Student: A histidine follows a methionine and a proline in a loop of our target, the arsenate-mycothiol transferase ArsC1 from Alphaproteobacteria.

The target's sequence is: MSKTTVLFVCPDNSLLSPLAEAYLNFRAGGLMRAFSAGVAPSQELSRHVRRILSARGIDAKGLAPKPIDIFLMPHAEIPDRVVYLADQAPVALPPQWKTTTSSHWWNIAAKPPFPDGFGACATYFEKIAEAIDRLVEPPKTAGKAVSNRVA

The starting minibinder is: SESEREREEYRRAREEAIEKLRELIELLSGKSDDAAKVIRRQSERVLRYIEKNKLNIEDYRLIAEIVNRILAELSQ

Predicted structure:
Amino acid sequence: MSKTTVLFVCPDNSLLSPLAEAYLNFRAGGLMRAFSAGVAPSQELSRHVRRILSARGIDAKGLAPKPIDIFLMPHAEIPDRVVYLADQAPVALPPQWKTTTSSHWWNIAAKPPFPDGFGACATYFEKIAEAIDRLVEPPKTAGKAVSNRVA
Amino acid sequence: SESEREREEYRRAREEAIEKLRELIELLSGKSDDAAKVIRRQSERVLRYIEKNKLNIEDYRLIAEIVNRILAELSQ
């Protein structure tokens, strides 16, 4: 395997995690491969996803909510990282993930229900984009990061 | 005997998991969206593993349960 794999998780996979998946693949798809999933996937993406991504020139084609269970099948490909975007209970992961996968909480959103206006959703996306930029940014900007007190 | 019944239950669970994985892969083979591709990729990886290795019966049952849930969703 040549790319680091990241699984973004939010409760219904309709907004936060599809936005994160699309942005990481756009920003760093040569180095990383992002997926997204939900514990209780909705039928459709949030109506705001395409507009938010299009403002950054990112194609939303092919994004859709999907159940995290597809990653939990025995002998499925195991991601290198699981990133929770909302305040939610961790998913019960198979024991073999403990040696292969790190779990992270980015605290992009509080517990559901999330605000549904375009402006709130765009603000969530900007937080996600900032977190991804920090994840993929080379360390040579570390001096500025030392003076940054991000919570 | 109990041993024969246990071997038959194992065989049926394995066959069901394989059959369901193949059904899901075939259903998704004509779809081009990324979600369908991800589901198919994961299913194909599991199927290839089962074809080369033996799993315990609980894994076969879990695989079939997951695949049946996905198939039911795609039928709507």

How does it meet that histidine?

Tutor: Binder helices 2 and 3 lie along the target from Asp69 to Glu77, a stretch that includes that residue, His75. All structures and binding outcomes here are computer predictions, not measurements.

Student: What comes of giving the binder asparagine in place of Arg45, leucine in place of Val46, glutamate in place of Asp59 and histidine in place of Glu73?

Tutor: This candidate is predicted to be deleterious. Asn45 loses the arginine's contact with target Ala76 and Glu77, and binder Arg41 loses its salt bridge to that glutamate. New hydrogen bonds, from Glu59 to target His75 and from His73 to target Gln43, apparently cannot compensate.

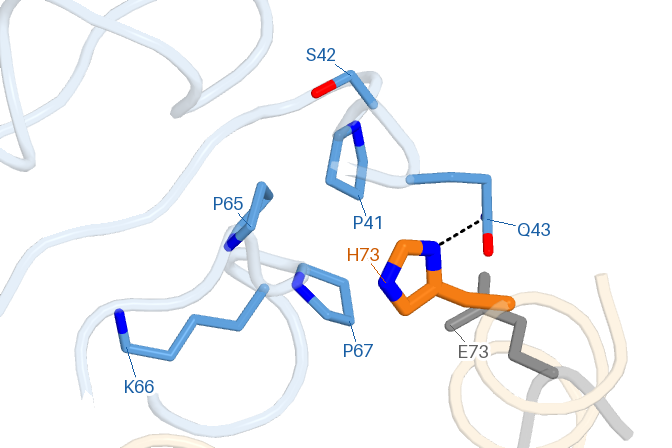
Histidine (orange, new) in place of Glu73 (gray, old), with target Pro41, Gln43 and Pro67 (blue). Dashes in these pictures mark polar contacts in a single prediction; the description keeps to bonds found in a majority of the models.

Student: And alanine in place of Leu28, with serine in place of Asp34?

Tutor: The pair is predicted to be beneficial, and both carry forward. Ser34 keeps the backbone hydrogen bond to target Gly62 and adds side-chain bonds to the backbone of Gly62 and Ala64. A small hydroxyl plausibly suits that loop, though Ala28, away from the interface, may contribute.

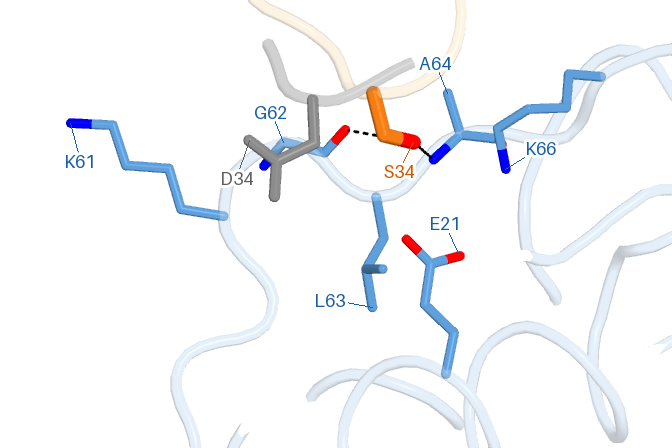
Serine in place of Asp34, with target Gly62 and Ala64.

Student: What about glutamine in place of Ile70 and histidine in place of Gln76?

Tutor: They are predicted to be strongly deleterious. Binder Ile70 rests against target Pro67, Asp69 and Ile70, whereas Gln70 meets Pro74 and His75 in a different binding arrangement. His76 loses a hydrogen bond to target Gln43. The original patch may need a nonpolar partner.

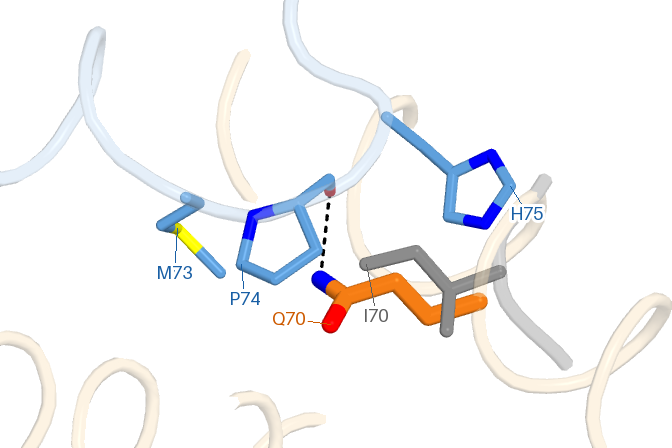
Glutamine in place of Ile70, with target Pro74 and His75, the old binder overlaid on the new pose.

Student: Glutamine in place of Leu21, phenylalanine in place of Asp33, leucine in place of Ile63 and isoleucine in place of Val67?

Tutor: The prediction is strongly deleterious. The old residues touch target Ala64, Pro74 and, lightly, Met73, but none of their replacements keeps a steady contact. Binder Ser34 also loses its side-chain hydrogen bonds.

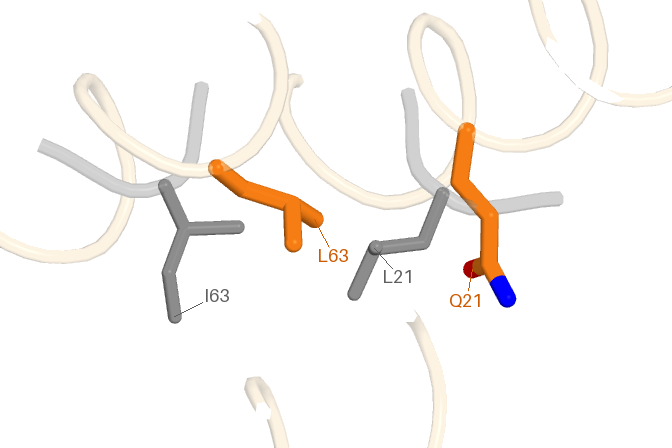
Leucine in place of Ile63 and glutamine in place of Leu21, the old binder overlaid on the new pose.

Student: How about arginine in place of Tyr49 and methionine in place of Ile70?

Tutor: These too are predicted to be strongly deleterious. Arg49 stays against target His75, Met70 trades target Asp69 for Met73, and binder Ser34 loses its bond to target Ala64. Such modest shifts don't explain so large a drop.

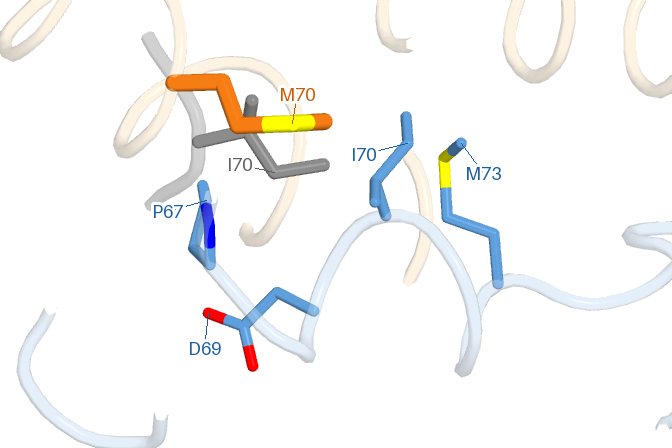
Methionine in place of Ile70, with target Pro67, Asp69, Ile70 and Met73.

Student: Valine in place of Leu27, valine in place of Ala35, methionine in place of Arg41 and serine in place of Leu55?

Tutor: Together they are predicted to be beneficial, and all join the best design so far. Met41 exchanges a salt bridge with target Glu77 for nonpolar contact with Phe35. Ser55 hydrogen-bonds to target His75, as binder Asp59 now does. Val35 stays against target Lys66, and Val27 lies outside the interface. No single edit can take the credit.

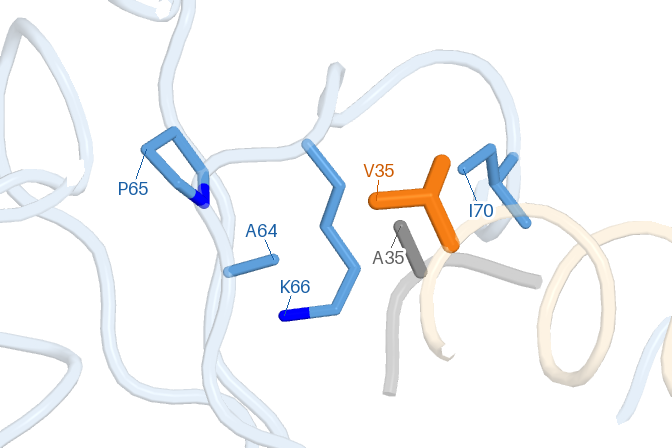
Valine in place of Ala35, with target Lys66 and Ile70.

Student: What of tyrosine in place of Met41, alanine in place of Gln42, threonine in place of Arg69 and lysine in place of Ile70?

Tutor: A strongly deleterious effect is predicted, with no reliable structure of the complex. Removing Gln42's hydrogen bond to target Glu77 and Arg69's salt bridge to target Asp69 may contribute.

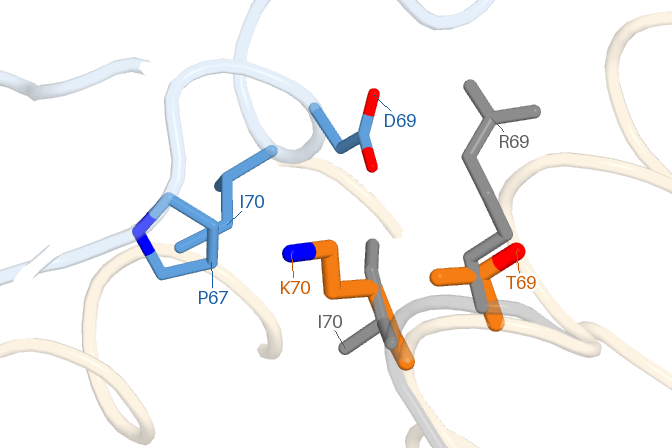
Lysine in place of Ile70 and threonine in place of Arg69, overlaid on the earlier pose, with target Pro67, Asp69 and Ile70.

Student: And arginine in place of Gln42, with valine in place of Ile70?

Tutor: That is predicted to be neutral, so neither is kept. The binder sits differently: Arg42 leaves target Ile70 and Glu77 for a salt bridge with Asp69, and Val70 moves to target His75. The new contacts may offset those lost.

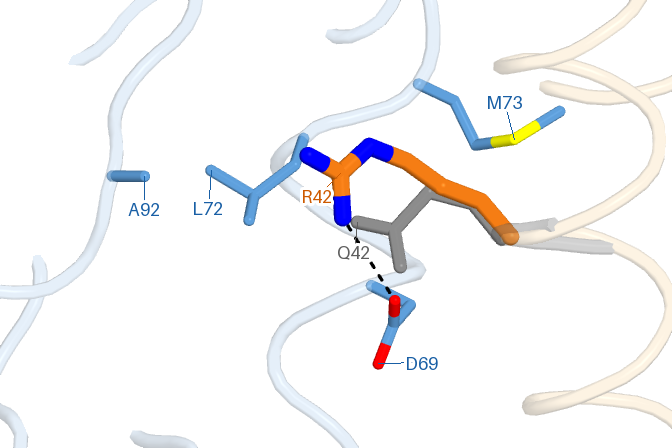
Arginine in place of Gln42, with target Asp69, Leu72 and Met73, the old binder overlaid on the new pose.

Student: Aspartate in place of Val35, valine in place of Ile39, arginine in place of Met41 and leucine in place of Gln42?

Tutor: This candidate is predicted to be strongly deleterious. The binder shifts, bringing Asp35 and Val39 to target Pro74, while Arg41 loses target Phe35. Leu42, now beside target Leu72, cannot form glutamine's side-chain hydrogen bond, which may have helped position the helix.

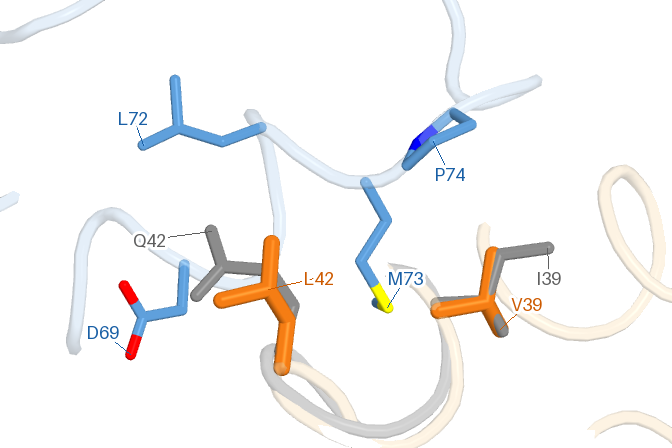
Leucine in place of Gln42 and valine in place of Ile39, with target Leu72 and Pro74, the old binder overlaid on the new pose.

Student: What about glutamate in place of Leu21 and leucine in place of Ile63?

Tutor: The pair is predicted to be strongly deleterious, and the binder cannot be placed with confidence. The old residues lie by target Met73 and Pro74, a nonpolar surface that may tolerate charge or altered branching poorly.

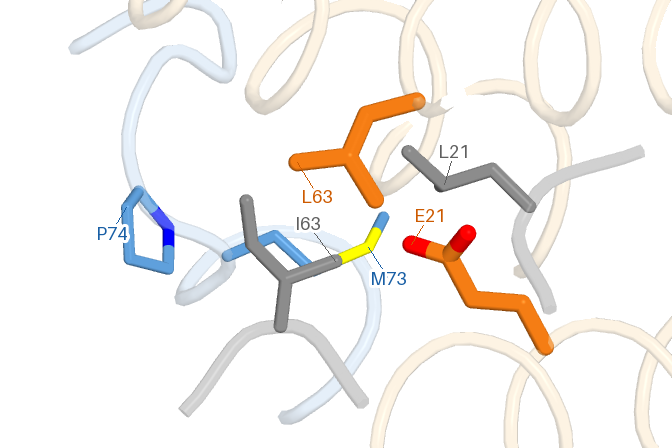
Leucine in place of Ile63 and glutamate in place of Leu21, overlaid on the earlier pose, with target Met73 and Pro74.

Student: Isoleucine in place of Arg45, alanine in place of Leu62, phenylalanine in place of Ile63 and tyrosine in place of Arg69?

Tutor: Again the prediction is strongly deleterious. Ile45 no longer reaches target Glu77, and Tyr69 touches target Asp69 without a salt bridge, so lost charge pairing may matter. Ala62 lets go of target Pro74, while the bulkier Phe63 spreads across Met73 to His75.

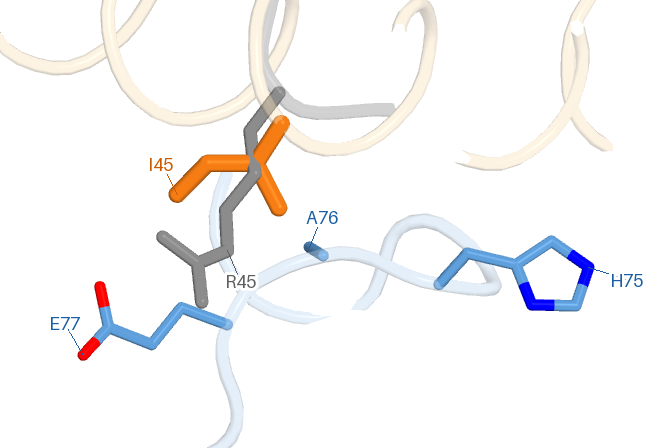
Isoleucine in place of Arg45, with target Ala76 and Glu77.

Student: How about glutamine in place of Val38, histidine in place of Gln42, valine in place of Ser43 and asparagine in place of Arg45?

Tutor: They are predicted to be deleterious. Gln38 gives up target Phe71 for a hydrogen bond to Gly62, and Val43 still only grazes target Met73. His42 reaches target Phe35 and Phe71, but both it and Asn45 lose target Glu77, a likely cost.

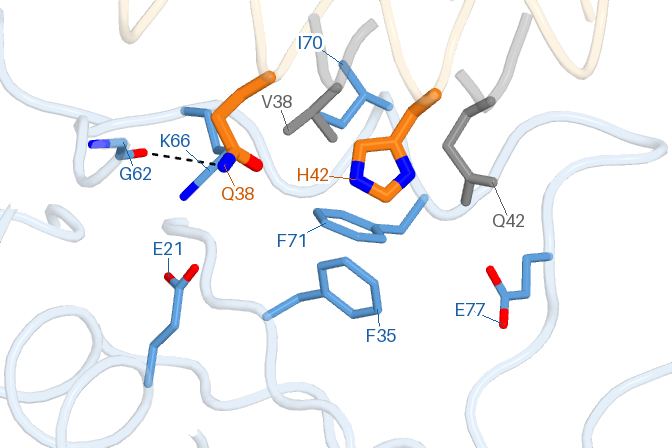
Histidine in place of Gln42 and glutamine in place of Val38, with target Phe35, Gly62, Phe71 and Glu77.

Student: Arginine in place of Lys31, alanine in place of Tyr49, alanine in place of Asp59 and lysine in place of Glu73?

Tutor: This set is predicted to be beneficial and carries forward. Glu73 holds a negative charge near target Asp69, whereas Lys73 forms a salt bridge with it and hydrogen-bonds to the backbone of target Val39. That reversal plausibly helps, though it isn't isolated. Ala49 still touches target His75, Ala59 keeps target Pro74 but loses its bond to His75, and Arg31 brushes target Ala64.

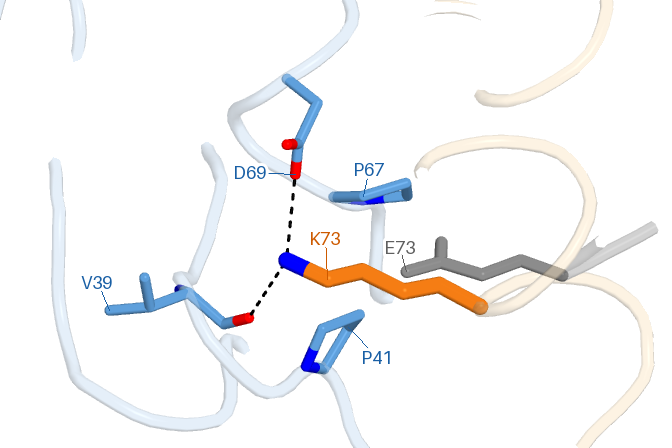
Lysine in place of Glu73, with target Val39, Pro67 and Asp69.

Student: And lysine in place of Arg31, with valine in place of Met41?

Tutor: The predicted effect is neutral, and neither is kept. The shorter Val41 misses target Phe35, but binder Gln42 gains contact with target Phe71 and a hydrogen bond to Glu77, perhaps in compensation.

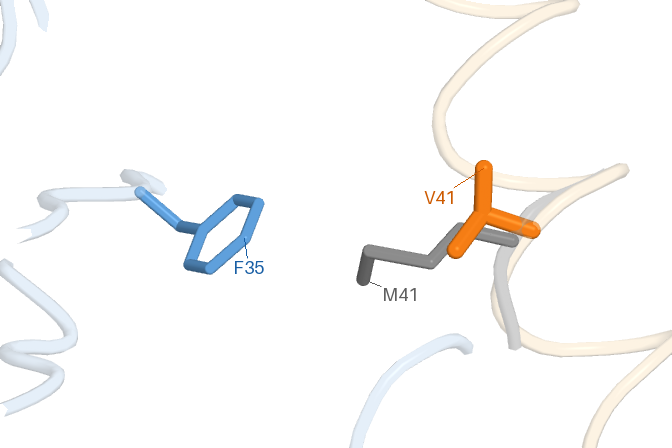
Valine in place of Met41, with target Phe35.

Student: Valine in place of Glu16, glycine in place of Ser32, alanine in place of Ile39 and threonine in place of Ile63?

Tutor: These are predicted to be deleterious. Ala39 still meets target Ile70 with a smaller side chain, and Thr63 only skims target Pro74. Reduced nonpolar contact is a plausible cause, though Val16 and Gly32, both off the interface, could affect the fold.

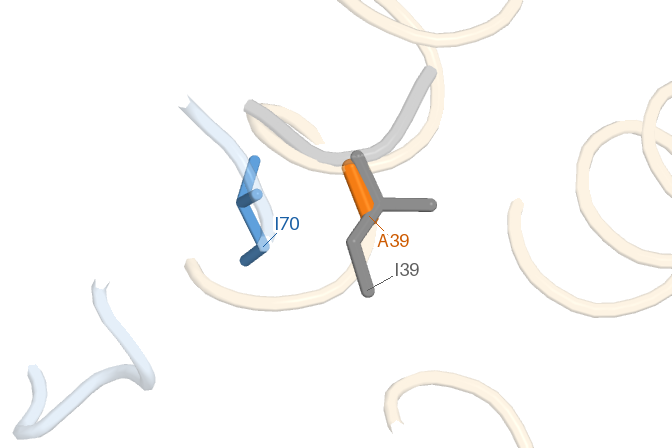
Alanine in place of Ile39, with target Ile70.

Student: What about leucine in place of Glu2 and glutamate in place of Leu62?

Tutor: They are predicted to be neutral, so the best design so far stands. Position 2 is off the interface, and Glu62 leans on target Pro74 as leucine does, presumably through its methylene groups.

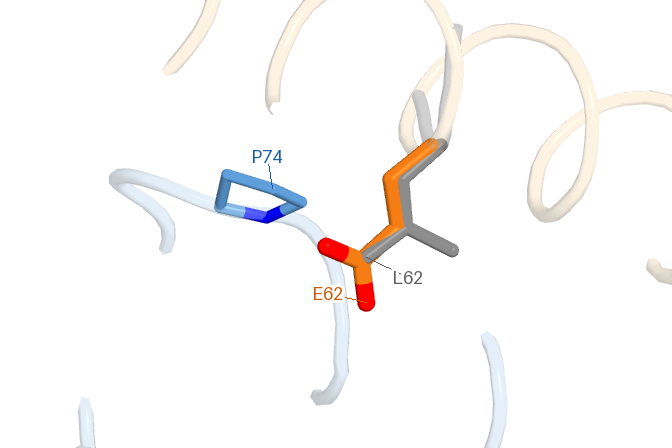
Glutamate in place of Leu62, with target Pro74.

Student: Which design is best overall?

Tutor: The candidate that introduces Lys73, which also carries Val27, Ala28, Arg31, Ser34, Val35, Met41, Ala49, Ser55 and Ala59. It is predicted to bind far better than the start, with a confidently modelled interface.

Its sequence is: SESEREREEYRRAREEAIEKLRELIEVASGRSDSVAKVIRMQSERVLRAIEKNKSNIEAYRLIAEIVNRILAKLSQ

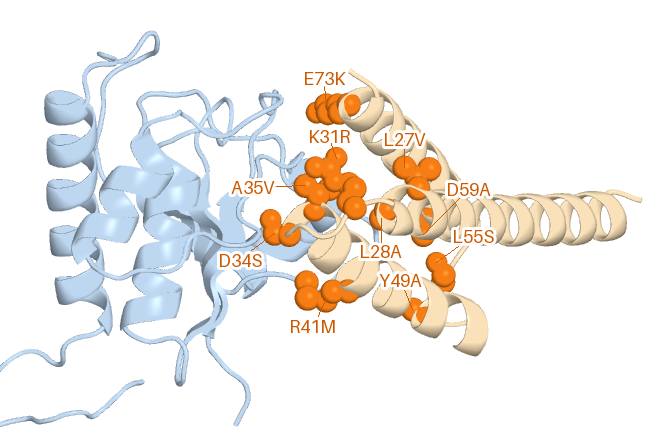
The whole final complex, target pale blue and binder pale orange, with side chains that differ from the start as orange spheres.

Student: So what does this target want from a binder?

Tutor: The predictions favor an aliphatic center: binder Val38, Ile39 and Ile70 around target Ile70, and binder Leu21, Val46, Ile63 and Ile66 along target Met73 and Pro74. Around it, they favor positive side chains facing the target's acids, with Arg69 and Lys73 at target Asp69, and Arg45 at target Glu77. Hydrogen-bonding groups complete the surface: Gln42 to the backbone of target Glu77, Ser34 to target Gly62, and Ser55 to target His75.

Binder positions 41, 59 and 62 appear more tolerant. The predictions argue against an acid at 73, losing the arginines at 45 and 69, polar residues at 21 or 70, and replacing Ile63, though each warning rests on edits made in combination.